# Tuning a minibinder against a Bacteroidota S4 domain protein

The target, an RNA-binding S4 domain-containing protein from Bacteroidota: MEFQLNGQEYIQLNDLLKVLSLVGTGGEAKIRILEGEVFLNGEVCQVIRKKLREGDVVQLGEMEILISA

The starting design, an 84-residue minibinder: SPSAAALAAEIRRKARRLMRLLRRLRRRAPNSPRIMRIIRAVLRNAPEAVEEGEAEALEDLIDVAKMLLAAAGDEEDEDDEEDQ

Predicted structure:
């Protein structure tokens, strides 16, 4: 799966999960991130507002998301 | 824009409120490995939010602590006793 920044410099991790409907609410996004369910570039990411830029790869469960321009 | 000292004071206030909420959460759910893992994650995130001056990041962590407290027990109102 691919998310295009489409002119934006970055998207925050919590916003990415909401925009792609991978969570039902913003509160759910925050909890899942802090629980260590999200991986960024192969490592657990527990920073709710992590800025994701072109080339970043996010994993949640079986979903893999490439951030692209 | 607000002075750097005023922002720093606000950030410290939020961090202290967060710590009180986490202490209460630890007391309400002392035997939950899930909740203890979340508390540890919050404690790792809070210094970074303070360093970046991100009041919103601290509010996110406070929101999580409040949601977990509600799930672990009843919502007790602790907002009116938080002084500087």
């Amino acid at each position: 799966m691919e998310f295009q920044l489409n002119g934006q410099e970055y998207i925050q991790l919590n916003d990415l999960l909401k925009v792609l409907s991978l969570v039902g609410t913003g509160g759910e996004a925050k909890i899942r991130i802090l629980e260590g369910e999200v991986f960024l570039n192969g490592e657990v990411c527990q920073v709710i507002r992590k800025k994701l830029r072109e080339g970043d790869v996010v994993q949640l469960g079986e979903m893999e998301i490439l951030i692209s321009a | 824009s607000p002075s750097a000292a005023a922002l720093a004071a606000e950030i410290r206030r939020k961090a202290r409120r967060l710590m009180r909420l986490l202490r209460r959460l630890r007391r309400r759910a002392p035997n939950s490995p899930r909740i203890m893992r979340i508390i540890r994650a919050v404690l790792r995130n809070a210094p970074e939010a303070v360093e970046e001056g991100e009041a919103e990041a601290l509010e996110d962590l406070i929101d999580v602590a409040k949601m977990l407290l509600a799930a672990a027990g009843d919502e007790e109102d602790e907002d009116d006793e938080e002084d500087q």

The target site has a helical part (Gly27, Lys30, Ile31, Leu34, Glu35) and a loop (Gln46, Val47, Ile48, Arg49). At the start, binder helix 2 meets target Leu34, Glu35 and Gln46. Helix 3 lays nonpolar side chains over the helical part and pairs acidic ones with target Lys30 and Arg49.

All structures here are modelled, and all effects on binding are predicted from them rather than measured. Each mutant alters the binder and is built from, and compared with, the best design so far.

## Mutant 1

Q: What follows from Ala29 to Glu, in a loop, with Met67 to Ile, in helix 3?

A: Predicted affinity rises, and both mutations are kept. Ile67 covers target Gly27 and Ile31 as methionine did, perhaps with less flexibility to lose. Position 29 has no steady contact either way. Binder Arg34 and Leu61 stop packing against target Glu35 and Leu34, respectively, so contacts alone do not explain the gain.

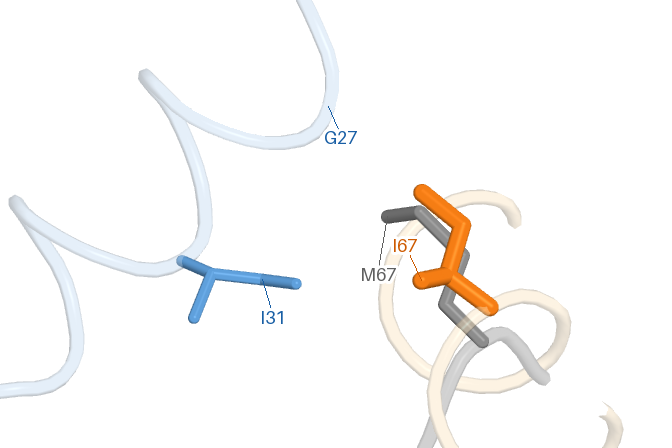
Met67 to Ile beside target Gly27 and Ile31, with the old side chain gray, the new one orange and target residues blue. The close-ups each come from a single predicted structure, whose polar contacts are dashed; the description keeps to bonds found in a majority of the models.

## Mutant 2

Q: How do Val42 to Ala and Asn45 to Gln fare in helix 2?

A: The pair comes out ahead in the prediction and is carried forward. Position 42 still grazes target Leu34, and the longer amide at 45 keeps the hydrogen bond to the backbone of target Gln46. Binder Leu61 regains target Leu34, and binder Glu56 now rests against target Arg49, suggesting that the helices settle more snugly.

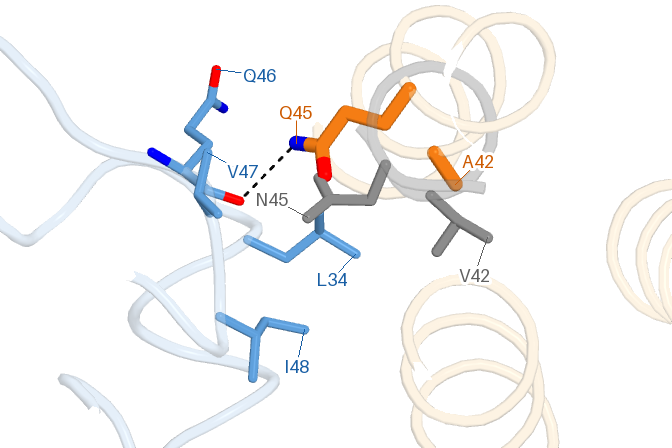
Asn45 to Gln and Val42 to Ala, with target Leu34, Gln46, Val47 and Ile48.

## Mutant 3

Q: What happens when helix 3 takes Asp63 to Glu and Ile67 to Phe?

A: Predicted affinity falls sharply, and the pair is dropped. Glu63 keeps the salt bridge to target Lys30 and adds packing there, while Phe67 still covers target Gly27 and Ile31. Binder Glu56 loses its packing against target Arg49. The ring may be too bulky so near the target's backbone, though neither mutation is isolated.

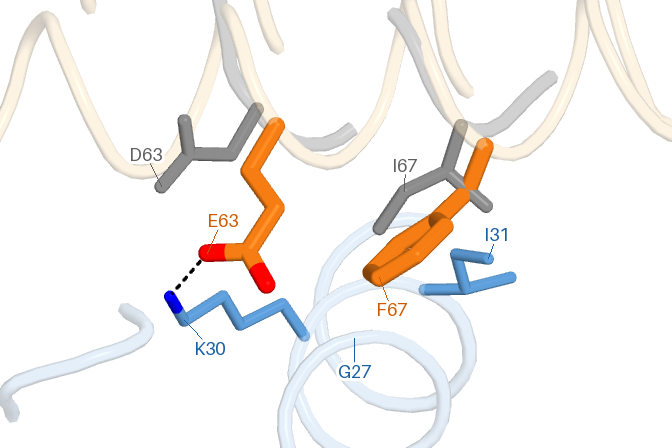
Ile67 to Phe and Asp63 to Glu, with target Gly27, Lys30 and Ile31.

## Mutant 4

Q: What is the effect of Ala42 to Met with Ile67 to Tyr?

A: The predicted effect is strongly negative, and neither stays. Met42 packs against target Leu34, which alanine only brushed, but Tyr67 loses target Gly27 and keeps only Ile31. Glycine lets a partner approach closely, which probably suits compact isoleucine better than a rigid ring.

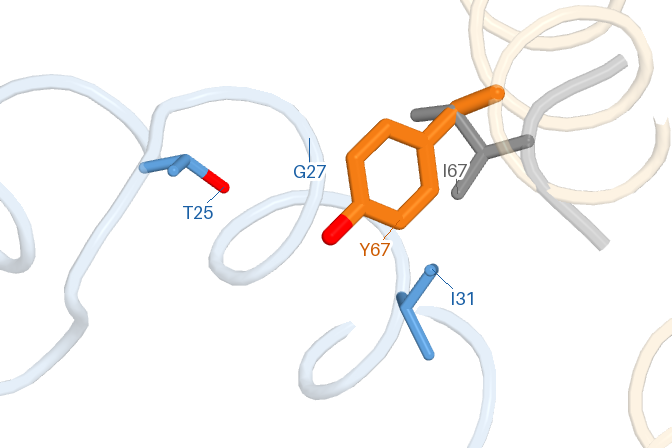
Ile67 to Tyr, with target Thr25, Gly27 and Ile31.

## Mutant 5

Q: How does the design respond to Asp60 to Ser and Asp63 to Glu, in helix 3?

A: It comes out far behind in the prediction, so both aspartates remain. Asp60 forms salt bridges with target Lys30 and Arg49 and packs against Lys30 and Ile48. Neutral serine retains only the Lys30 packing, and binder Ala41 loses target Leu34. Glu63 keeps its own salt bridge, making the lost charge at 60 the likelier cause.

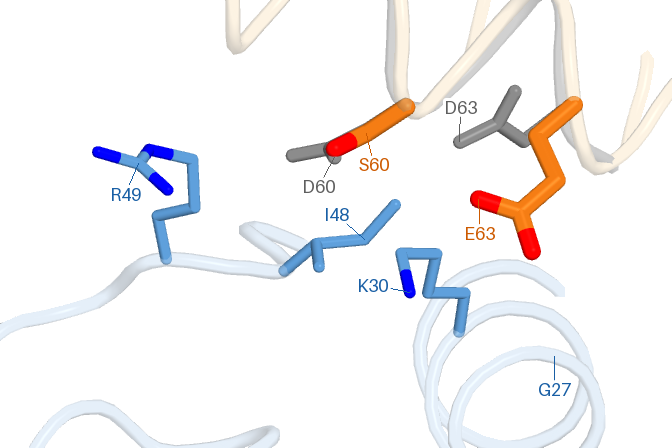
Asp60 to Ser and Asp63 to Glu, with target Gly27, Lys30, Ile48 and Arg49.

## Mutant 6

Q: What about Arg44 to Trp in helix 2, with Val64 to Ile in helix 3?

A: Predicted affinity falls steeply, and both are discarded. Tryptophan gives up arginine's hydrogen bond to target Gln46 and finds no steady partner. Ile64 touches target Lys30, Ile31 and Leu34 as valine did, but binder Ile38 loses target Leu34. The missing bond, crowding at 64, or both could be responsible.

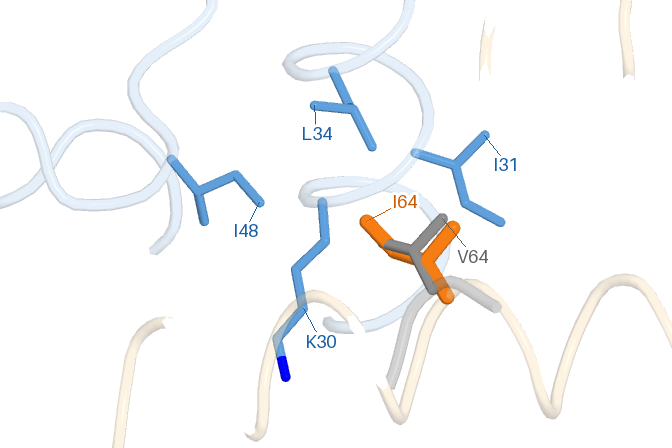
Val64 to Ile, with target Lys30, Ile31, Leu34 and Ile48.

## Mutant 7

Q: What do Arg44 to Leu and Val64 to Phe do at the same positions?

A: The predicted effect is large and negative, and neither is kept. The binder cannot be placed reliably, so its new contacts are unknown. Leucine cannot supply arginine's hydrogen bond, and phenylalanine may overfill valine's space among target Lys30, Ile31 and Leu34.

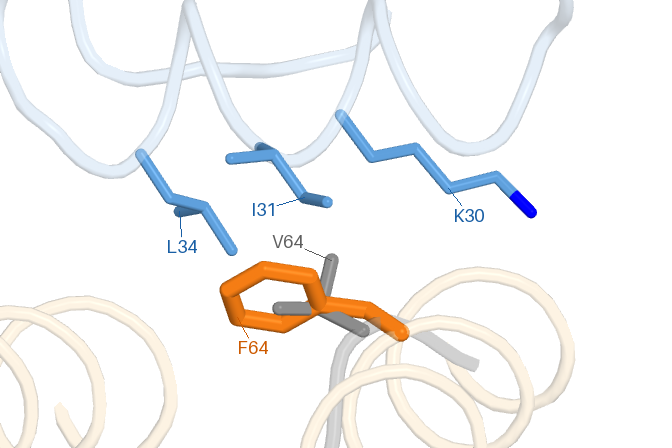
Val64 to Phe, with target Lys30, Ile31 and Leu34.

## Mutant 8

Q: Where do Glu56 to Lys and Asp60 to Thr, both in helix 3, leave the design?

A: It comes out far behind in the prediction, and the acids stay. Lys56 still lies against target Arg49, and Thr60 against target Lys30 and Ile48, but the salt bridges from 60 vanish. With packing preserved, charge is the likely issue, especially as lysine puts a positive group beside an arginine.

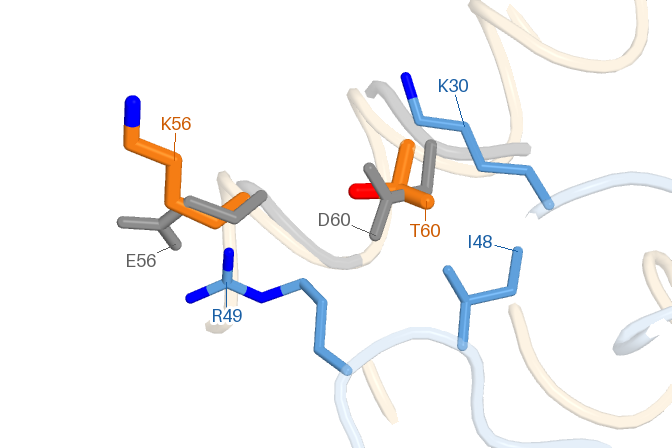
Asp60 to Thr and Glu56 to Lys, with target Lys30, Ile48 and Arg49.

## Mutant 9

Q: What comes of Ile38 to Leu in helix 2 and Leu61 to Trp in helix 3?

A: Predicted affinity falls a long way, and the mutant is set aside. Beforehand, both residues touch target Leu34, and Ile38 also meets target Glu35. Afterward, no trustworthy arrangement emerges. Tryptophan may be too large at 61, but its effect cannot be separated from leucine's.

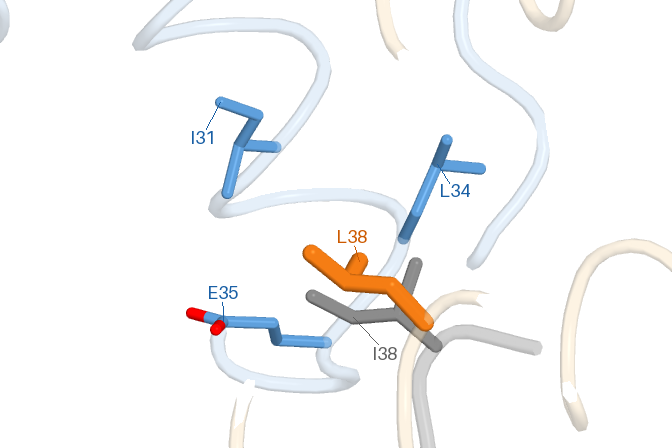
Ile38 to Leu, with target Ile31, Leu34 and Glu35.

## Mutant 10

Q: How does Ala42 to Ile combine with Ile67 to Tyr?

A: The predicted effect is strongly negative, so neither is adopted. Ile42 still only skims target Leu34, and Tyr67 keeps target Gly27 and Ile31, so losing Gly27 cannot explain both tyrosine results. Binder Ile38 loses target Leu34, and binder Arg44 its hydrogen bond to target Gln46. Added bulk may shift helix 2.

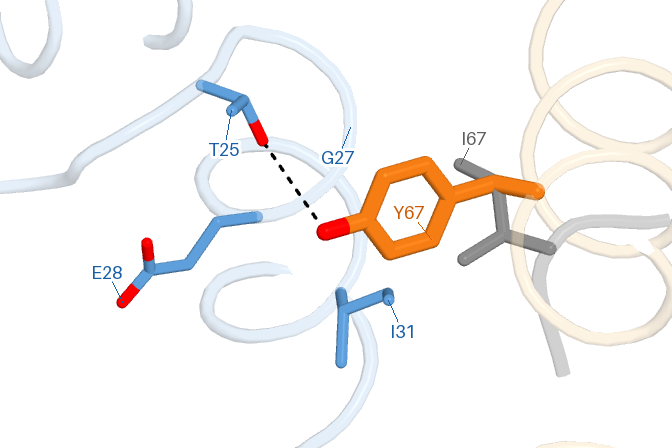
Ile67 to Tyr, with target Thr25, Gly27, Glu28 and Ile31.

## Mutant 11

Q: What results from Pro47 to Arg in helix 2 and Ala55 to Pro in helix 3?

A: Predicted affinity rises, and both mutations are retained. Neither position steadily touches the target before or after, and binder Gln45 loses its hydrogen bond to the backbone of target Gln46, so contacts offer no explanation. Proline may simply suit the early part of helix 3 better than it suits helix 2.

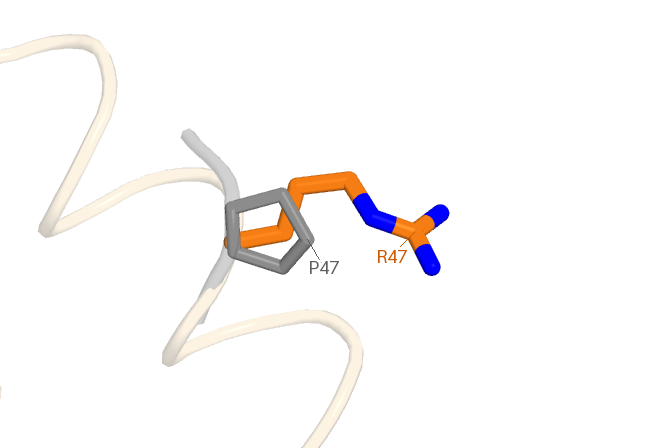
Pro47 to Arg, with no target residue near enough to draw.

## Mutant 12

Q: How does Ile11 to Val, in helix 1, fare with Asp63 to Glu?

A: Predicted affinity is about unchanged, and the best design so far stands. Position 11 has no steady target contact in either form, and both acids at 63 pair with target Lys30. Glutamate therefore seems tolerable, which points to its companion mutations in mutants 3 and 5.

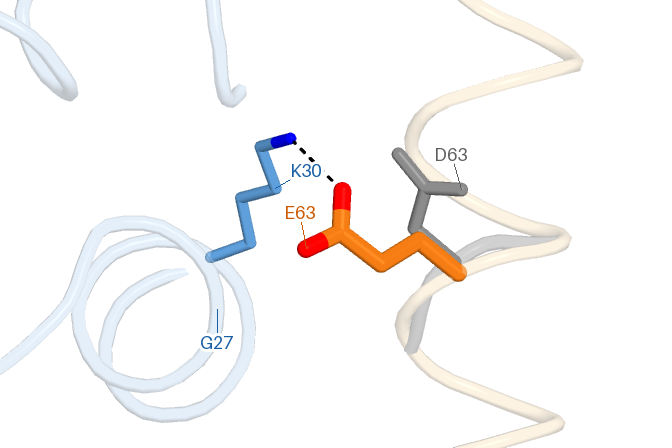
Asp63 to Glu, with target Gly27 and Lys30.

## Mutant 13

Q: What if Gln45 to Leu accompanies Asp63 to Glu?

A: This mutant comes out behind in the prediction and is dropped. Gln45 rests against target Gln46, whereas leucine only brushes that residue and target Leu34. Glu63 keeps the salt bridge to target Lys30, so the likelier cost is losing an amide suited to the polar loop.

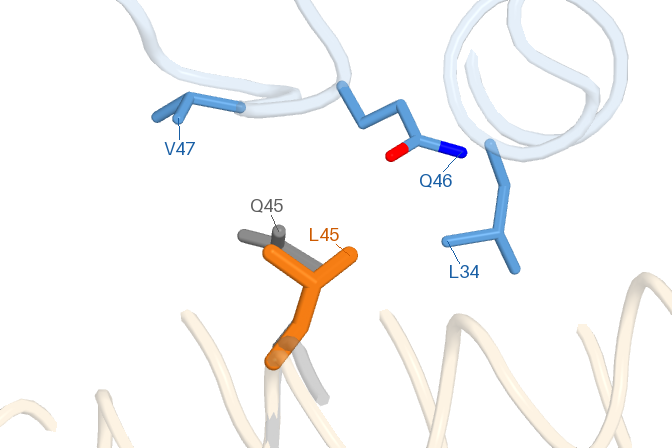
Gln45 to Leu, with target Leu34, Gln46 and Val47.

## Mutant 14

Q: What do Ile38 to Met and Ala41 to Met do in helix 2?

A: Predicted affinity falls, and neither stays. Met38 extends from target Glu35 to Ile31 and Leu34, and Met41 from target Leu34 to Gln46. Binder Gln45 regains its hydrogen bond, and Glu56 forms a salt bridge with target Arg49. However, binder Arg44 loses its bond to target Gln46 and binder Val64 loses target Leu34, suggesting that the long side chains displace more useful contacts.

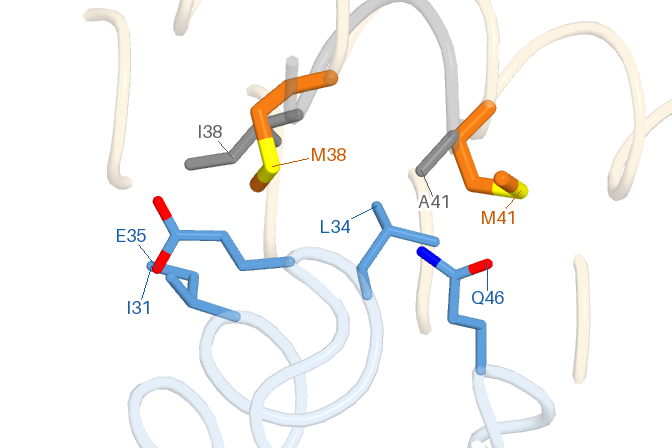
Ile38 to Met and Ala41 to Met, with target Ile31, Leu34, Glu35 and Gln46.

## Mutant 15

Q: What follows from Ala42 to Gln with Leu61 to Phe?

A: The predicted effect is heavily negative, and both are rejected. Gln42 packs more fully against target Leu34, Phe61 adds target Ile48 to its Leu34 contact, and binder Gln45 recovers its hydrogen bond. These gains leave the result unexplained, though crowding around target Leu34 is plausible.

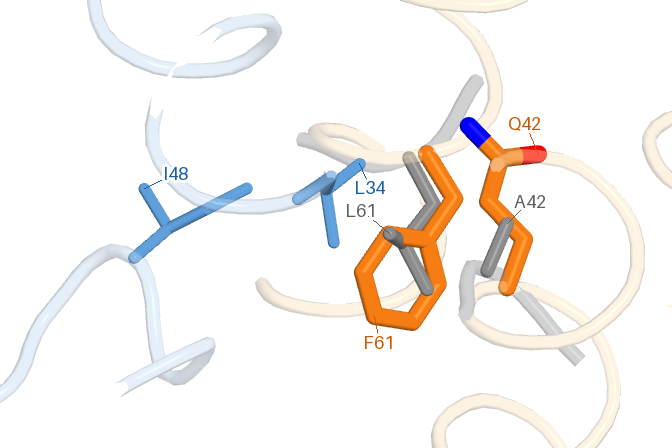
Leu61 to Phe and Ala42 to Gln, with target Leu34 and Ile48.

## Mutant 16

Q: How do Asp63 to Trp and Ile67 to Tyr perform?

A: They come out far behind in the prediction and are not kept. Trp63 spreads over target Gly27, Lys30 and Ile31 but forfeits the salt bridge, while Tyr67 loses target Gly27. New hydrogen bonds from binder Gln45 to the backbone of target Gln46 and Ile48 apparently cannot offset the lost charge and added bulk.

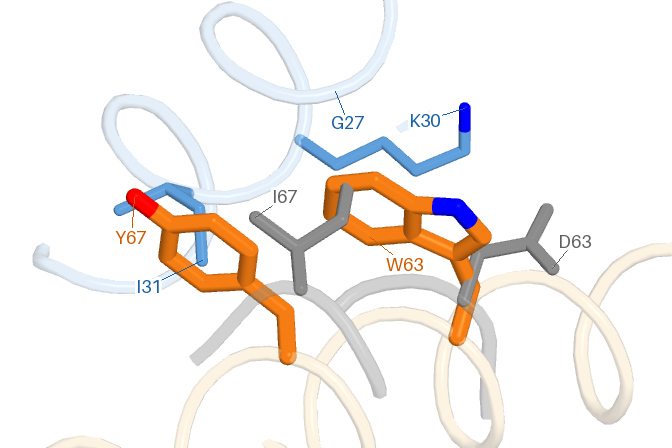
Asp63 to Trp and Ile67 to Tyr, with target Gly27, Lys30 and Ile31.

## Mutant 17

Q: What happens with Ile38 to Val and Ala41 to Met?

A: Predicted affinity falls sharply, and the pair is discarded. Val38 keeps target Glu35, and Met41 again reaches beyond target Leu34 to Gln46. As in mutant 14, binder Gln45 gains a hydrogen bond to target Gln46 while binder Arg44 loses one, hinting that methionine competes with the arginine.

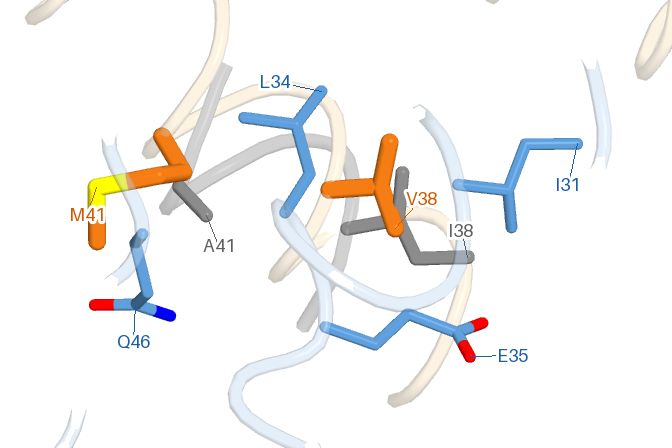
Ile38 to Val and Ala41 to Met, with target Ile31, Leu34, Glu35 and Gln46.

## What this target wants

The best design overall is mutant 11: SPSAAALAAEIRRKARRLMRLLRRLRRREPNSPRIMRIIRAALRQAREAVEEGEPEALEDLIDVAKILLAAAGDEEDEDDEEDQ

It carries Ala29 to Glu, Val42 to Ala, Asn45 to Gln, Pro47 to Arg, Ala55 to Pro and Met67 to Ile. It comes out far ahead of the start in the prediction, with a confidently modelled interface.

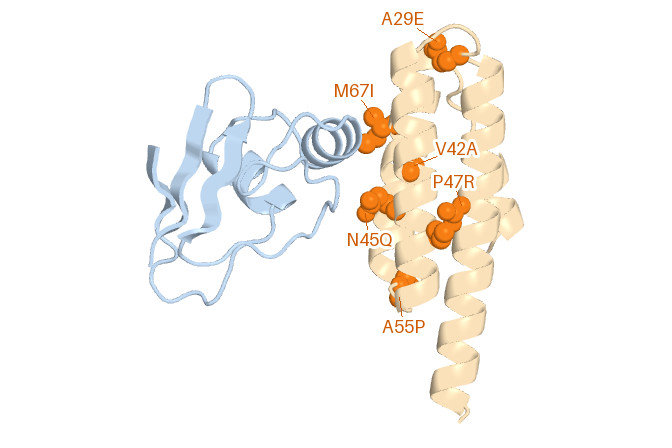
The final complex, with the target pale blue, the binder pale orange and side chains that differ from the start as orange spheres.

Because mutations come in pairs, preferences at single positions are inferences. On binder helix 3, the predictions favor acids facing the target's positive charges: Asp60 for Lys30 and Arg49, and aspartate or glutamate at 63 for Lys30. They also favor modest aliphatic side chains: Leu61 on target Leu34, Val64 among target Lys30, Ile31 and Leu34, and Ile67 over target Gly27 and Ile31. Binder Leu68 also touches target Ile31.

On helix 2, Arg34 and Ile38 meet target Glu35, the arginine through a salt bridge. The predictions favor small alanines at 41 and 42 beside target Leu34, and polar Arg44 and Gln45 against target Gln46. They disfavor removing the interface acids, making 44 or 45 nonpolar, and placing aromatic rings at 61, 63, 64 or 67, even where a larger side chain touches more of the target.